The target is acylphosphatase.

Target sequence: MKKRLHVLVHGKVQGVNFRWATYEKALQLDLVGWVKNTPDRKVEAIFEGEEEDLEEMLKFVKAGPPASRVRAVGEEFSEPLNKFRDFVIDY

Starting nanobody, numbered sequentially along the chain: QVQLQESGGGLVQAGGSLRLSCAVSGSISDFFEFDWYRQAPGKQRELVASLFYSGNTNYADSVKGRFTITRDNAKNTVYLQMNSLKPEDTAVYYCHAYERGSGYGTERYYYWGQGTQVTVSS

A model of the two together, with the target as the first chain:
Amino acid sequence: MKKRLHVLVHGKVQGVNFRWATYEKALQLDLVGWVKNTPDRKVEAIFEGEEEDLEEMLKFVKAGPPASRVRAVGEEFSEPLNKFRDFVIDY
Amino acid sequence: QVQLQESGGGLVQAGGSLRLSCAVSGSISDFFEFDWYRQAPGKQRELVASLFYSGNTNYADSVKGRFTITRDNAKNTVYLQMNSLKPEDTAVYYCHAYERGSGYGTERYYYWGQGTQVTVSS
């Protein structure tokens, strides 16, 4: 069942290849949406796809890439907007 | 345009308490996350507490157990209860929020208040 996942990742998460790692994982899971750095040093992302793949993406985001330190993740699952065609890094 | 207005700062003795308020001009339910930040003289602004849409919270290690972030939806207000205050808590405190948006990238998703000064004397 297709869903939408919104995350806001706290910690040492910018400048540690977080966006690129997220992009690669999203492609592996056939997810659409975007990831970006926020001005207040977090990482924000939206994913849409199958709920099981979104749960795997959430686990990936909570772990973070090797150079990161994830302290907390704000998360919300909701109905998909169905307006994304691909997954991009939003600068 | 959403505005965030902090209040409740002031001078307090070490060991004392203050409650900061952040009044939100829009509907508080339109937000994904609320944060309190602080900035001491000569230091970078640091995250102190977060209240997530789920109701879960996160705190900086330096304030855990002493500070509590809450909200009152009826008053469109977010609070930071600060107990057992220490001189090192002296800073300007800022309310910050992420709006729940459509997720299309070009819209503003975040807002800052102007700050309120907290001074803790020894």

All structures and binding effects described here were predicted by computer, not measured.

## Step 1: E33S

With E33S in place, the binder was predicted to bind less well, so the starting design remained the current lead. In CDR1, Glu33 had formed a salt bridge with the target's Lys42, hydrogen-bonded to His10 and rested against Leu8. Serine only grazed Leu8, probably lacking the reach and charge to do more, and some packing by the binder's Phe52, Tyr98 and Tyr104 also disappeared.

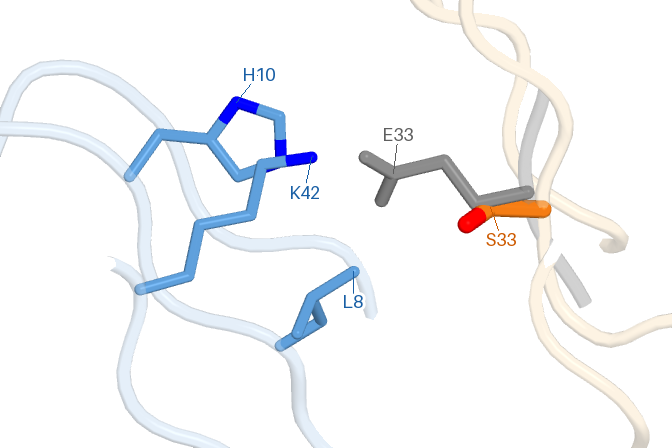
E33S beside the target's Leu8, His10 and Lys42, with the old side chain gray, the new one orange and target residues blue. Throughout, dashed lines are the polar contacts of just the one model drawn; a bond that most other predictions lack is treated as absent in the text.

## Step 2: Y109N

The Y109N variant was predicted to bind about as well as the current lead and was not kept. Tyr109, in CDR3, had no stable contact to lose. Asparagine merely brushed the target's Lys36 and Glu44, and a new hydrogen bond from the binder's Gly105 backbone to Lys36 brought no evident benefit.

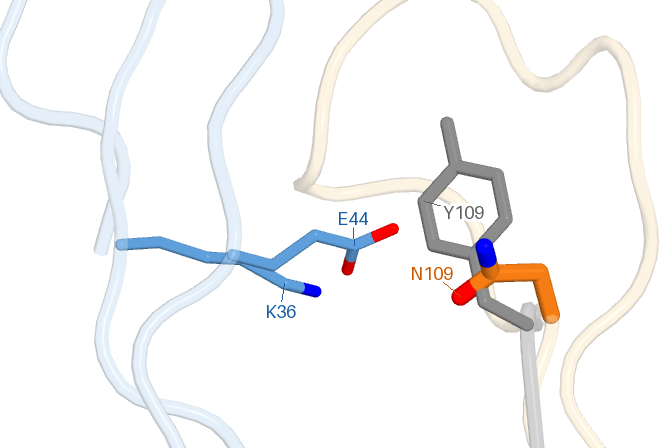
Y109N with the target's Lys36 and Glu44.

## Step 3: F32I, D35R and Y53V

Together, F32I, D35R and Y53V were expected to make binding much weaker. Phe32 had lain across the target's strands at His6 to Leu8 and Gly74 to Glu76, Asp35 had paired with Lys42, and Tyr53 had touched Glu76. The variant could not be placed reliably on the target. Losing a broad ring or bringing a positive charge near Lys42 could each have hurt.

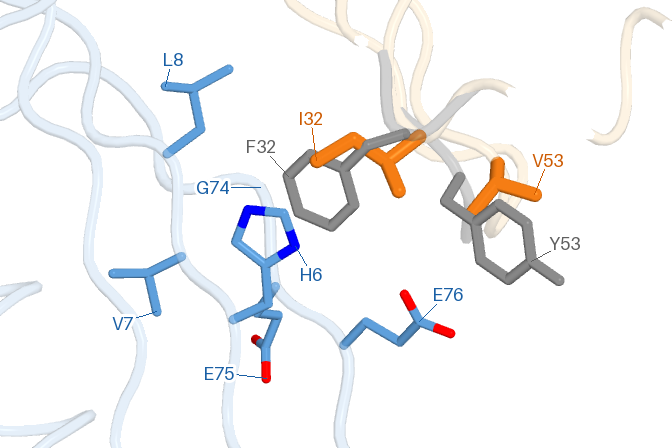
F32I and Y53V laid onto the earlier pose, by the target's His6 to Leu8 and Gly74 to Glu76.

## Step 4: F52I, Y53R and R100L

Combining F52I, Y53R and R100L put the design far behind the current lead in predicted binding. In CDR2, Phe52 had covered the target's His10 and Ala72 to Gly74, while Tyr53 and CDR3's Arg100 both met Glu76, the arginine through a salt bridge. No dependable complex emerged, and the blame could not be divided.

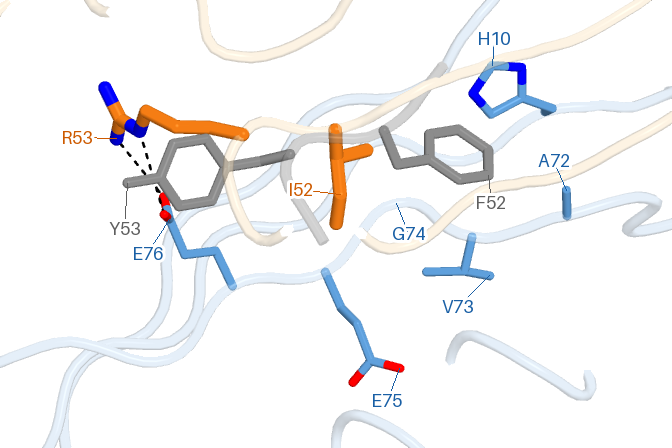
F52I and Y53R with the target's His10 and Ala72 to Glu76.

## Step 5: S50R

Introducing S50R sharply lowered predicted binding. Ser50, in CDR2, had made only glancing contact with the target's His10, yet replacing it left the binding geometry uncertain. A long, charged side chain may not fit where serine did.

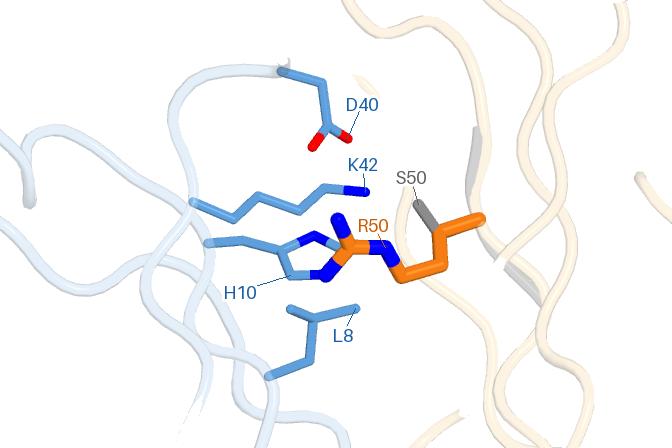
S50R laid onto the earlier pose, near the target's Leu8, His10, Asp40 and Lys42.

## Step 6: Y53P

The Y53P variant was modelled as a stronger binder and became the current lead. Proline sat against the target's Glu76 just as tyrosine had, so the contacts did not explain the gain. Its ring restricts the backbone and may have steadied CDR2 in a useful shape.

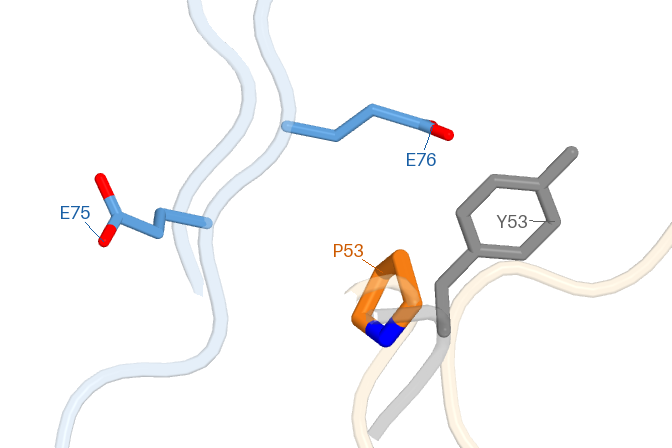
Y53P with the target's Glu75 and Glu76.

## Step 7: D35Q, H96D and R108V

With D35Q, H96D and R108V, the binder was predicted to bind far worse, and it found no convincing position. The changes removed Asp35's salt bridge to the target's Lys42 and put an acid at position 96, near the target's acidic Asp40. They also removed CDR3's Arg108, which in the current lead paired with Glu44 and hydrogen-bonded to His6, despite lying near the positive Arg4. Any of these could have mattered.

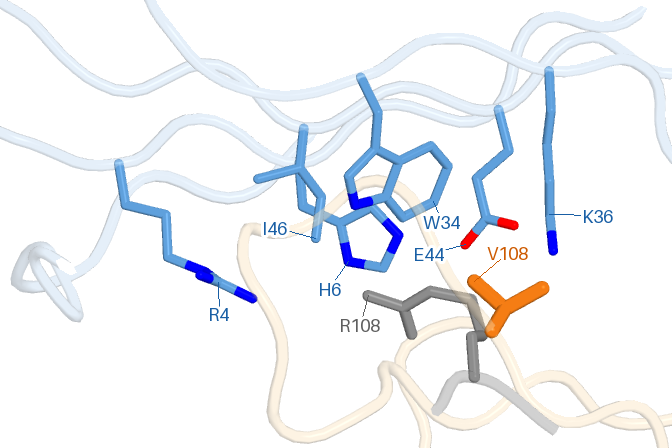
R108V laid onto the earlier pose, among the target's Arg4, His6, Trp34, Lys36, Glu44 and Ile46.

## Step 8: F32Y, R100Y and G105R

The variant carrying F32Y, R100Y and G105R was a much weaker binder in the predictions, with no trustworthy pose. It added a hydroxyl to the closely packed Phe32, gave up Arg100's salt bridge with the target's Glu76, and enlarged Gly105, whose backbone had hydrogen-bonded to Asp90. The effects could not be separated.

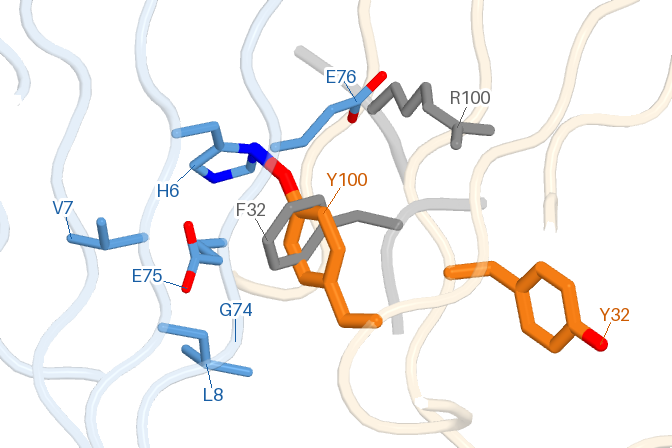
F32Y and R100Y with the target's His6 to Leu8 and Gly74 to Glu76.

## Step 9: D35L

On its own, D35L was expected to weaken binding greatly. Asp35, in CDR1, sat between an attractive partner, the target's Lys42, and a like charge, Asp40. Leucine could feel neither charge, and the complex was no longer modelled reliably. The salt bridge was probably worth more than the repulsion cost.

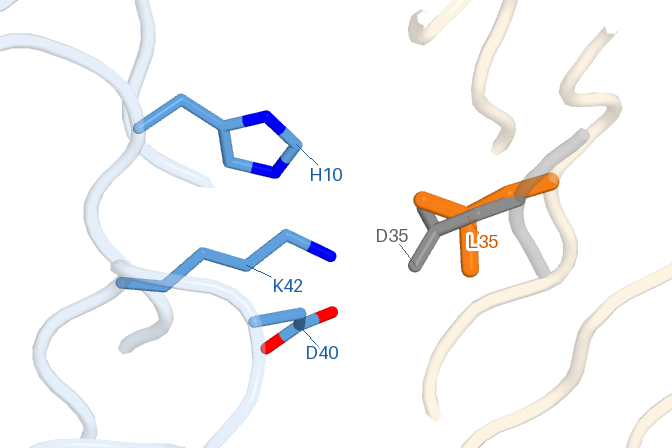
D35L with the target's His10, Asp40 and Lys42.

## Step 10: F32Y, D35L and G101S

A design with F32Y, D35L and G101S came out far behind the current lead in predicted binding and had no settled pose. CDR3's Gly101 had only skimmed the target's Arg4 and Leu81. Since D35L had been so costly alone, this said little about the other changes.

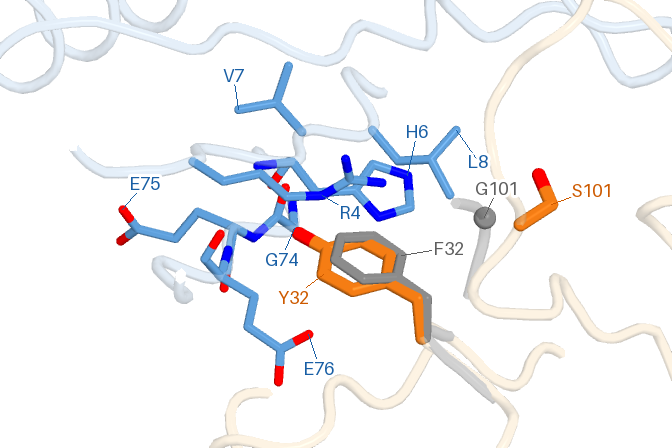
F32Y and G101S laid onto the earlier pose, by the target's Arg4, His6 to Leu8 and Gly74 to Glu76.

## Step 11: E33D, P53Y and G101A

Introducing E33D, P53Y and G101A cut predicted binding heavily and left the placement unresolved. P53Y undid the earlier gain, and G101A added a methyl group at a light contact. Aspartate kept the charge of Glu33 but is shorter, so it may have struggled to reach both His10 and Lys42 on the target.

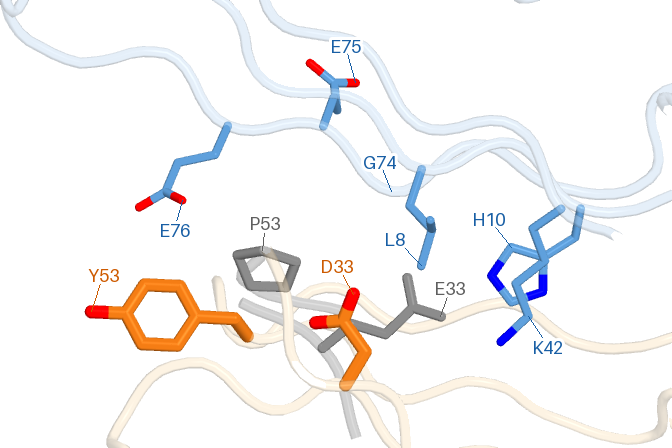
E33D and P53Y with the target's Leu8, His10, Lys42 and Gly74 to Glu76.

## Step 12: F32Y

Modelled with the target, the F32Y variant appeared to be a far weaker binder. Tyrosine adds only a hydroxyl, yet no credible complex remained. Phe32 had fitted against the target's His6 to Leu8 and Gly74 to Glu76, and that site probably has little tolerance for a different shape or a buried polar group.

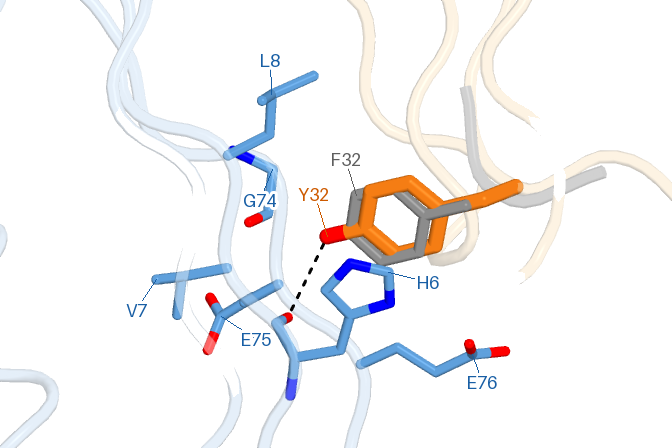
F32Y with the target's His6 to Leu8 and Gly74 to Glu76.

## Step 13: N58L, G101L and Y109N

With N58L, G101L and Y109N, the binder was predicted to bind better, and it became the current lead. In CDR2, Leu58 kept asparagine's contact with the target's Ala72 and also reached His10. Leu101 settled against His6, Trp34 and Ile46, a largely hydrophobic patch that glycine had left unused, and its backbone hydrogen-bonded to Arg4.

Asn109 now hydrogen-bonded to Glu44, while the binder's Tyr98 lost its packing with Lys42. Y109N had been neutral in an earlier design, which hints at the leucines, but no single change could be credited.

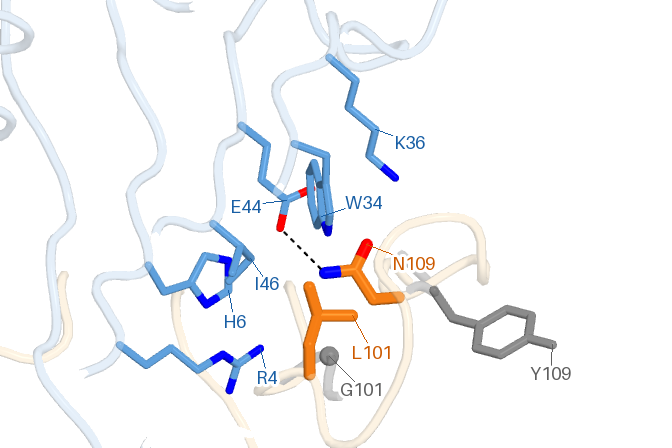
G101L and Y109N among the target's Arg4, His6, Trp34, Lys36, Glu44 and Ile46.

## Step 14: S50D

The S50D variant was predicted to be much weaker than the current lead and could not be positioned with confidence. Both charges had now fared badly in place of serine, suggesting that this spot by the target's His10 suits a small, neutral residue.

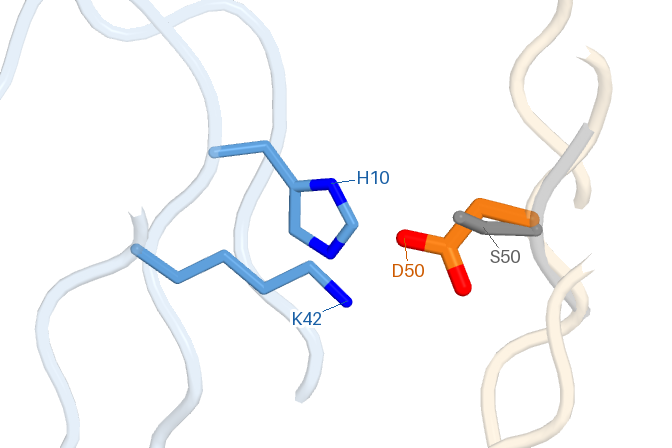
S50D laid onto the earlier pose, near the target's His10 and Lys42.

## Step 15: F32K, E33L and L58F

Taken together, F32K, E33L and L58F were expected to weaken binding severely, and no reliable pose was found. Lysine put a charge where Phe32's ring had spanned the target's strands, leucine could not keep Glu33's bonds to His10 and Lys42, and phenylalanine added bulk by His10 and Ala72. Positions 32 and 33 were already known to be sensitive, so L58F could not be judged.

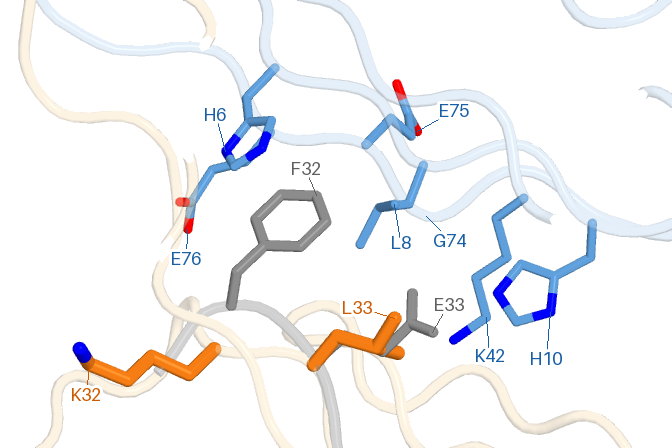
F32K and E33L laid onto the earlier pose, by the target's His6, Leu8, His10, Lys42 and Gly74 to Glu76.

## Step 16: R100F

R100F left the design far behind the current lead in predicted binding, with its pose in doubt. Arg100 had both leaned on the target's Glu76 and formed a salt bridge with it. Phenylalanine offers bulk without charge, so the ionic pairing was probably what mattered.

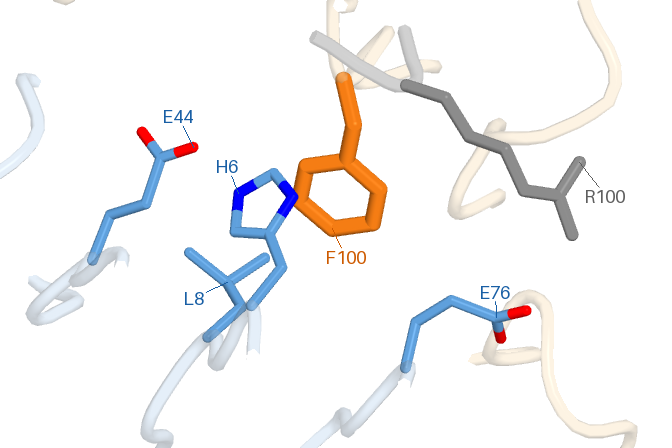
R100F with the target's His6, Leu8, Glu44 and Glu76.

## Step 17: Y98F, R100S and Y104S

Introducing Y98F, R100S and Y104S, all in CDR3, greatly lowered predicted binding and gave no dependable complex. Tyr98 had nestled among the target's Leu8, Thr38, Asp40 and Glu44, hydrogen-bonding to Thr38 and Asp40, and phenylalanine lacks its hydroxyl. Tyr104 had rested on Lys83 and Phe84. Losing Arg100's charge might alone have accounted for the result.

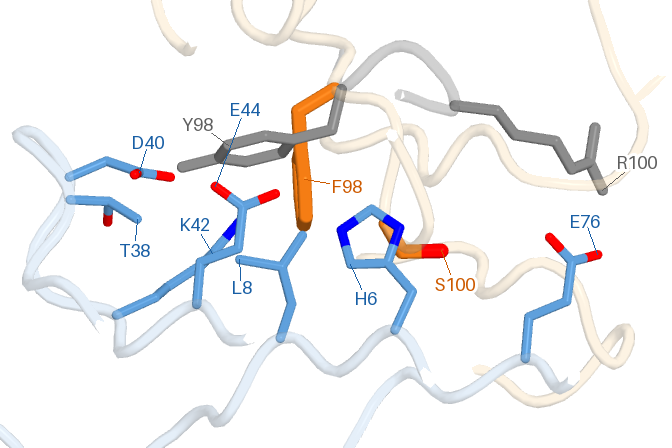
Y98F and R100S laid onto the earlier pose, by the target's His6, Leu8, Thr38, Asp40, Lys42, Glu44 and Glu76.

## Step 18: Y104V, G105Y and T106P

Modelled in the complex, the variant with Y104V, G105Y and T106P appeared to bind more strongly and became the current lead. Val104 kept the contacts with the target's Lys83 and Phe84 and added a backbone hydrogen bond to Trp34. Tyr105 traded glycine's backbone bond to Lys36 for packing among the aromatic Trp34, Phe84 and Tyr91. Pro106 made a backbone hydrogen bond to Tyr91, whereas threonine had only grazed Asp90.

The backbone bond to the target's Arg4 also passed from Leu101 to Gly103. This stretch of CDR3 seems to have refitted around an aromatic cluster, though no change was tested alone.

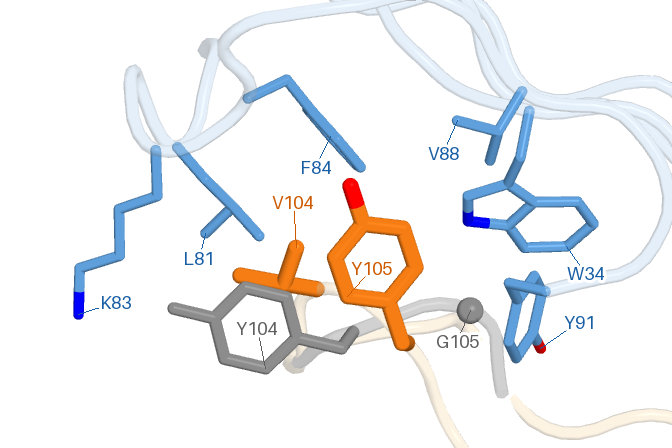
Y104V and G105Y with the target's Trp34, Leu81, Lys83, Phe84, Val88 and Tyr91.

## Step 19: F32P, F52Y and Y110F

With F32P, F52Y and Y110F, the binder was predicted to bind far worse and lacked a convincing pose. Proline removed the sensitive Phe32 ring, the likeliest cause. The other changes added a hydroxyl by the target's His10, Ala72 and Gly74 and removed one by Pro39, with effects that could not be isolated.

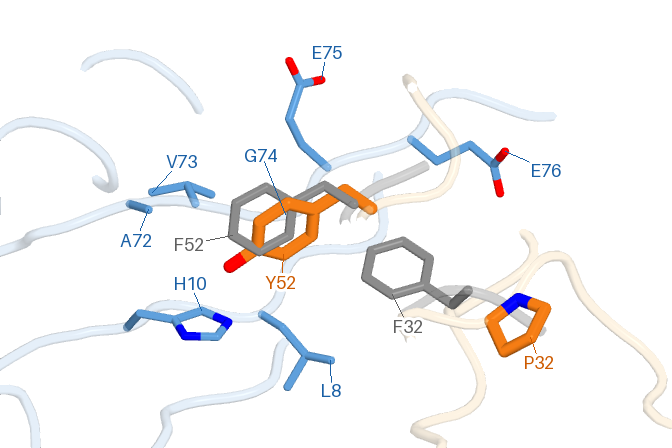
F32P and F52Y laid onto the earlier pose, by the target's Leu8, His10 and Ala72 to Glu76.

## The final design

The best design came from step 18 and carried Y53P, N58L, G101L, Y104V, G105Y, T106P and Y109N. It was predicted to bind far better than the starting nanobody, with a confidently modelled interface.

Final sequence: QVQLQESGGGLVQAGGSLRLSCAVSGSISDFFEFDWYRQAPGKQRELVASLFPSGNTLYADSVKGRFTITRDNAKNTVYLQMNSLKPEDTAVYYCHAYERLSGVYPERNYYWGQGTQVTVSS

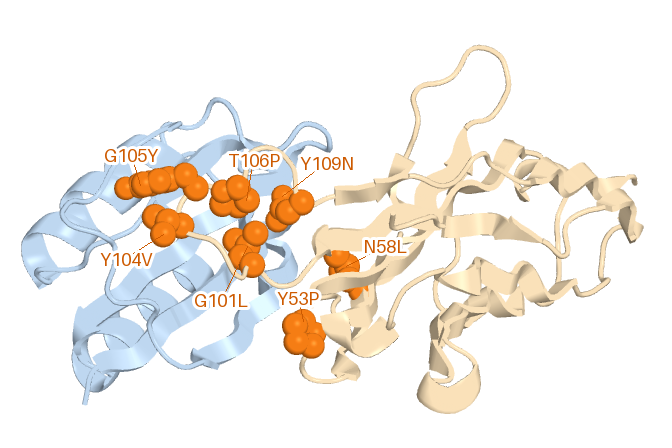
The whole final complex, with the target pale blue, the binder pale orange and side chains that differ from the start as orange spheres.

## What this target wants

The predictions favor keeping the binder's original anchors: phenylalanine at 32 across the target's strands, glutamate at 33 and aspartate at 35 around Lys42, and arginine at 100 opposite Glu76. Tyr37 and Tyr98 at the target's Asp40, Phe52 by His10, and Asp61 paired with Arg71 also persisted, though none was tested singly.

Around that core, they favor proline at 53 and more hydrophobic coverage: leucine at 58 by His10 and Ala72, leucine at 101 against Trp34 and Ile46, and Val104, Tyr105 and Pro106 along the target's Trp34, Phe84 and Tyr91. Apart from Pro53, these were supported only as groups, the leucines together with Asn109.

They disfavor removing the charges at 33, 35 or 100, putting a larger, charged residue at 50, or altering Phe32 by even a hydroxyl.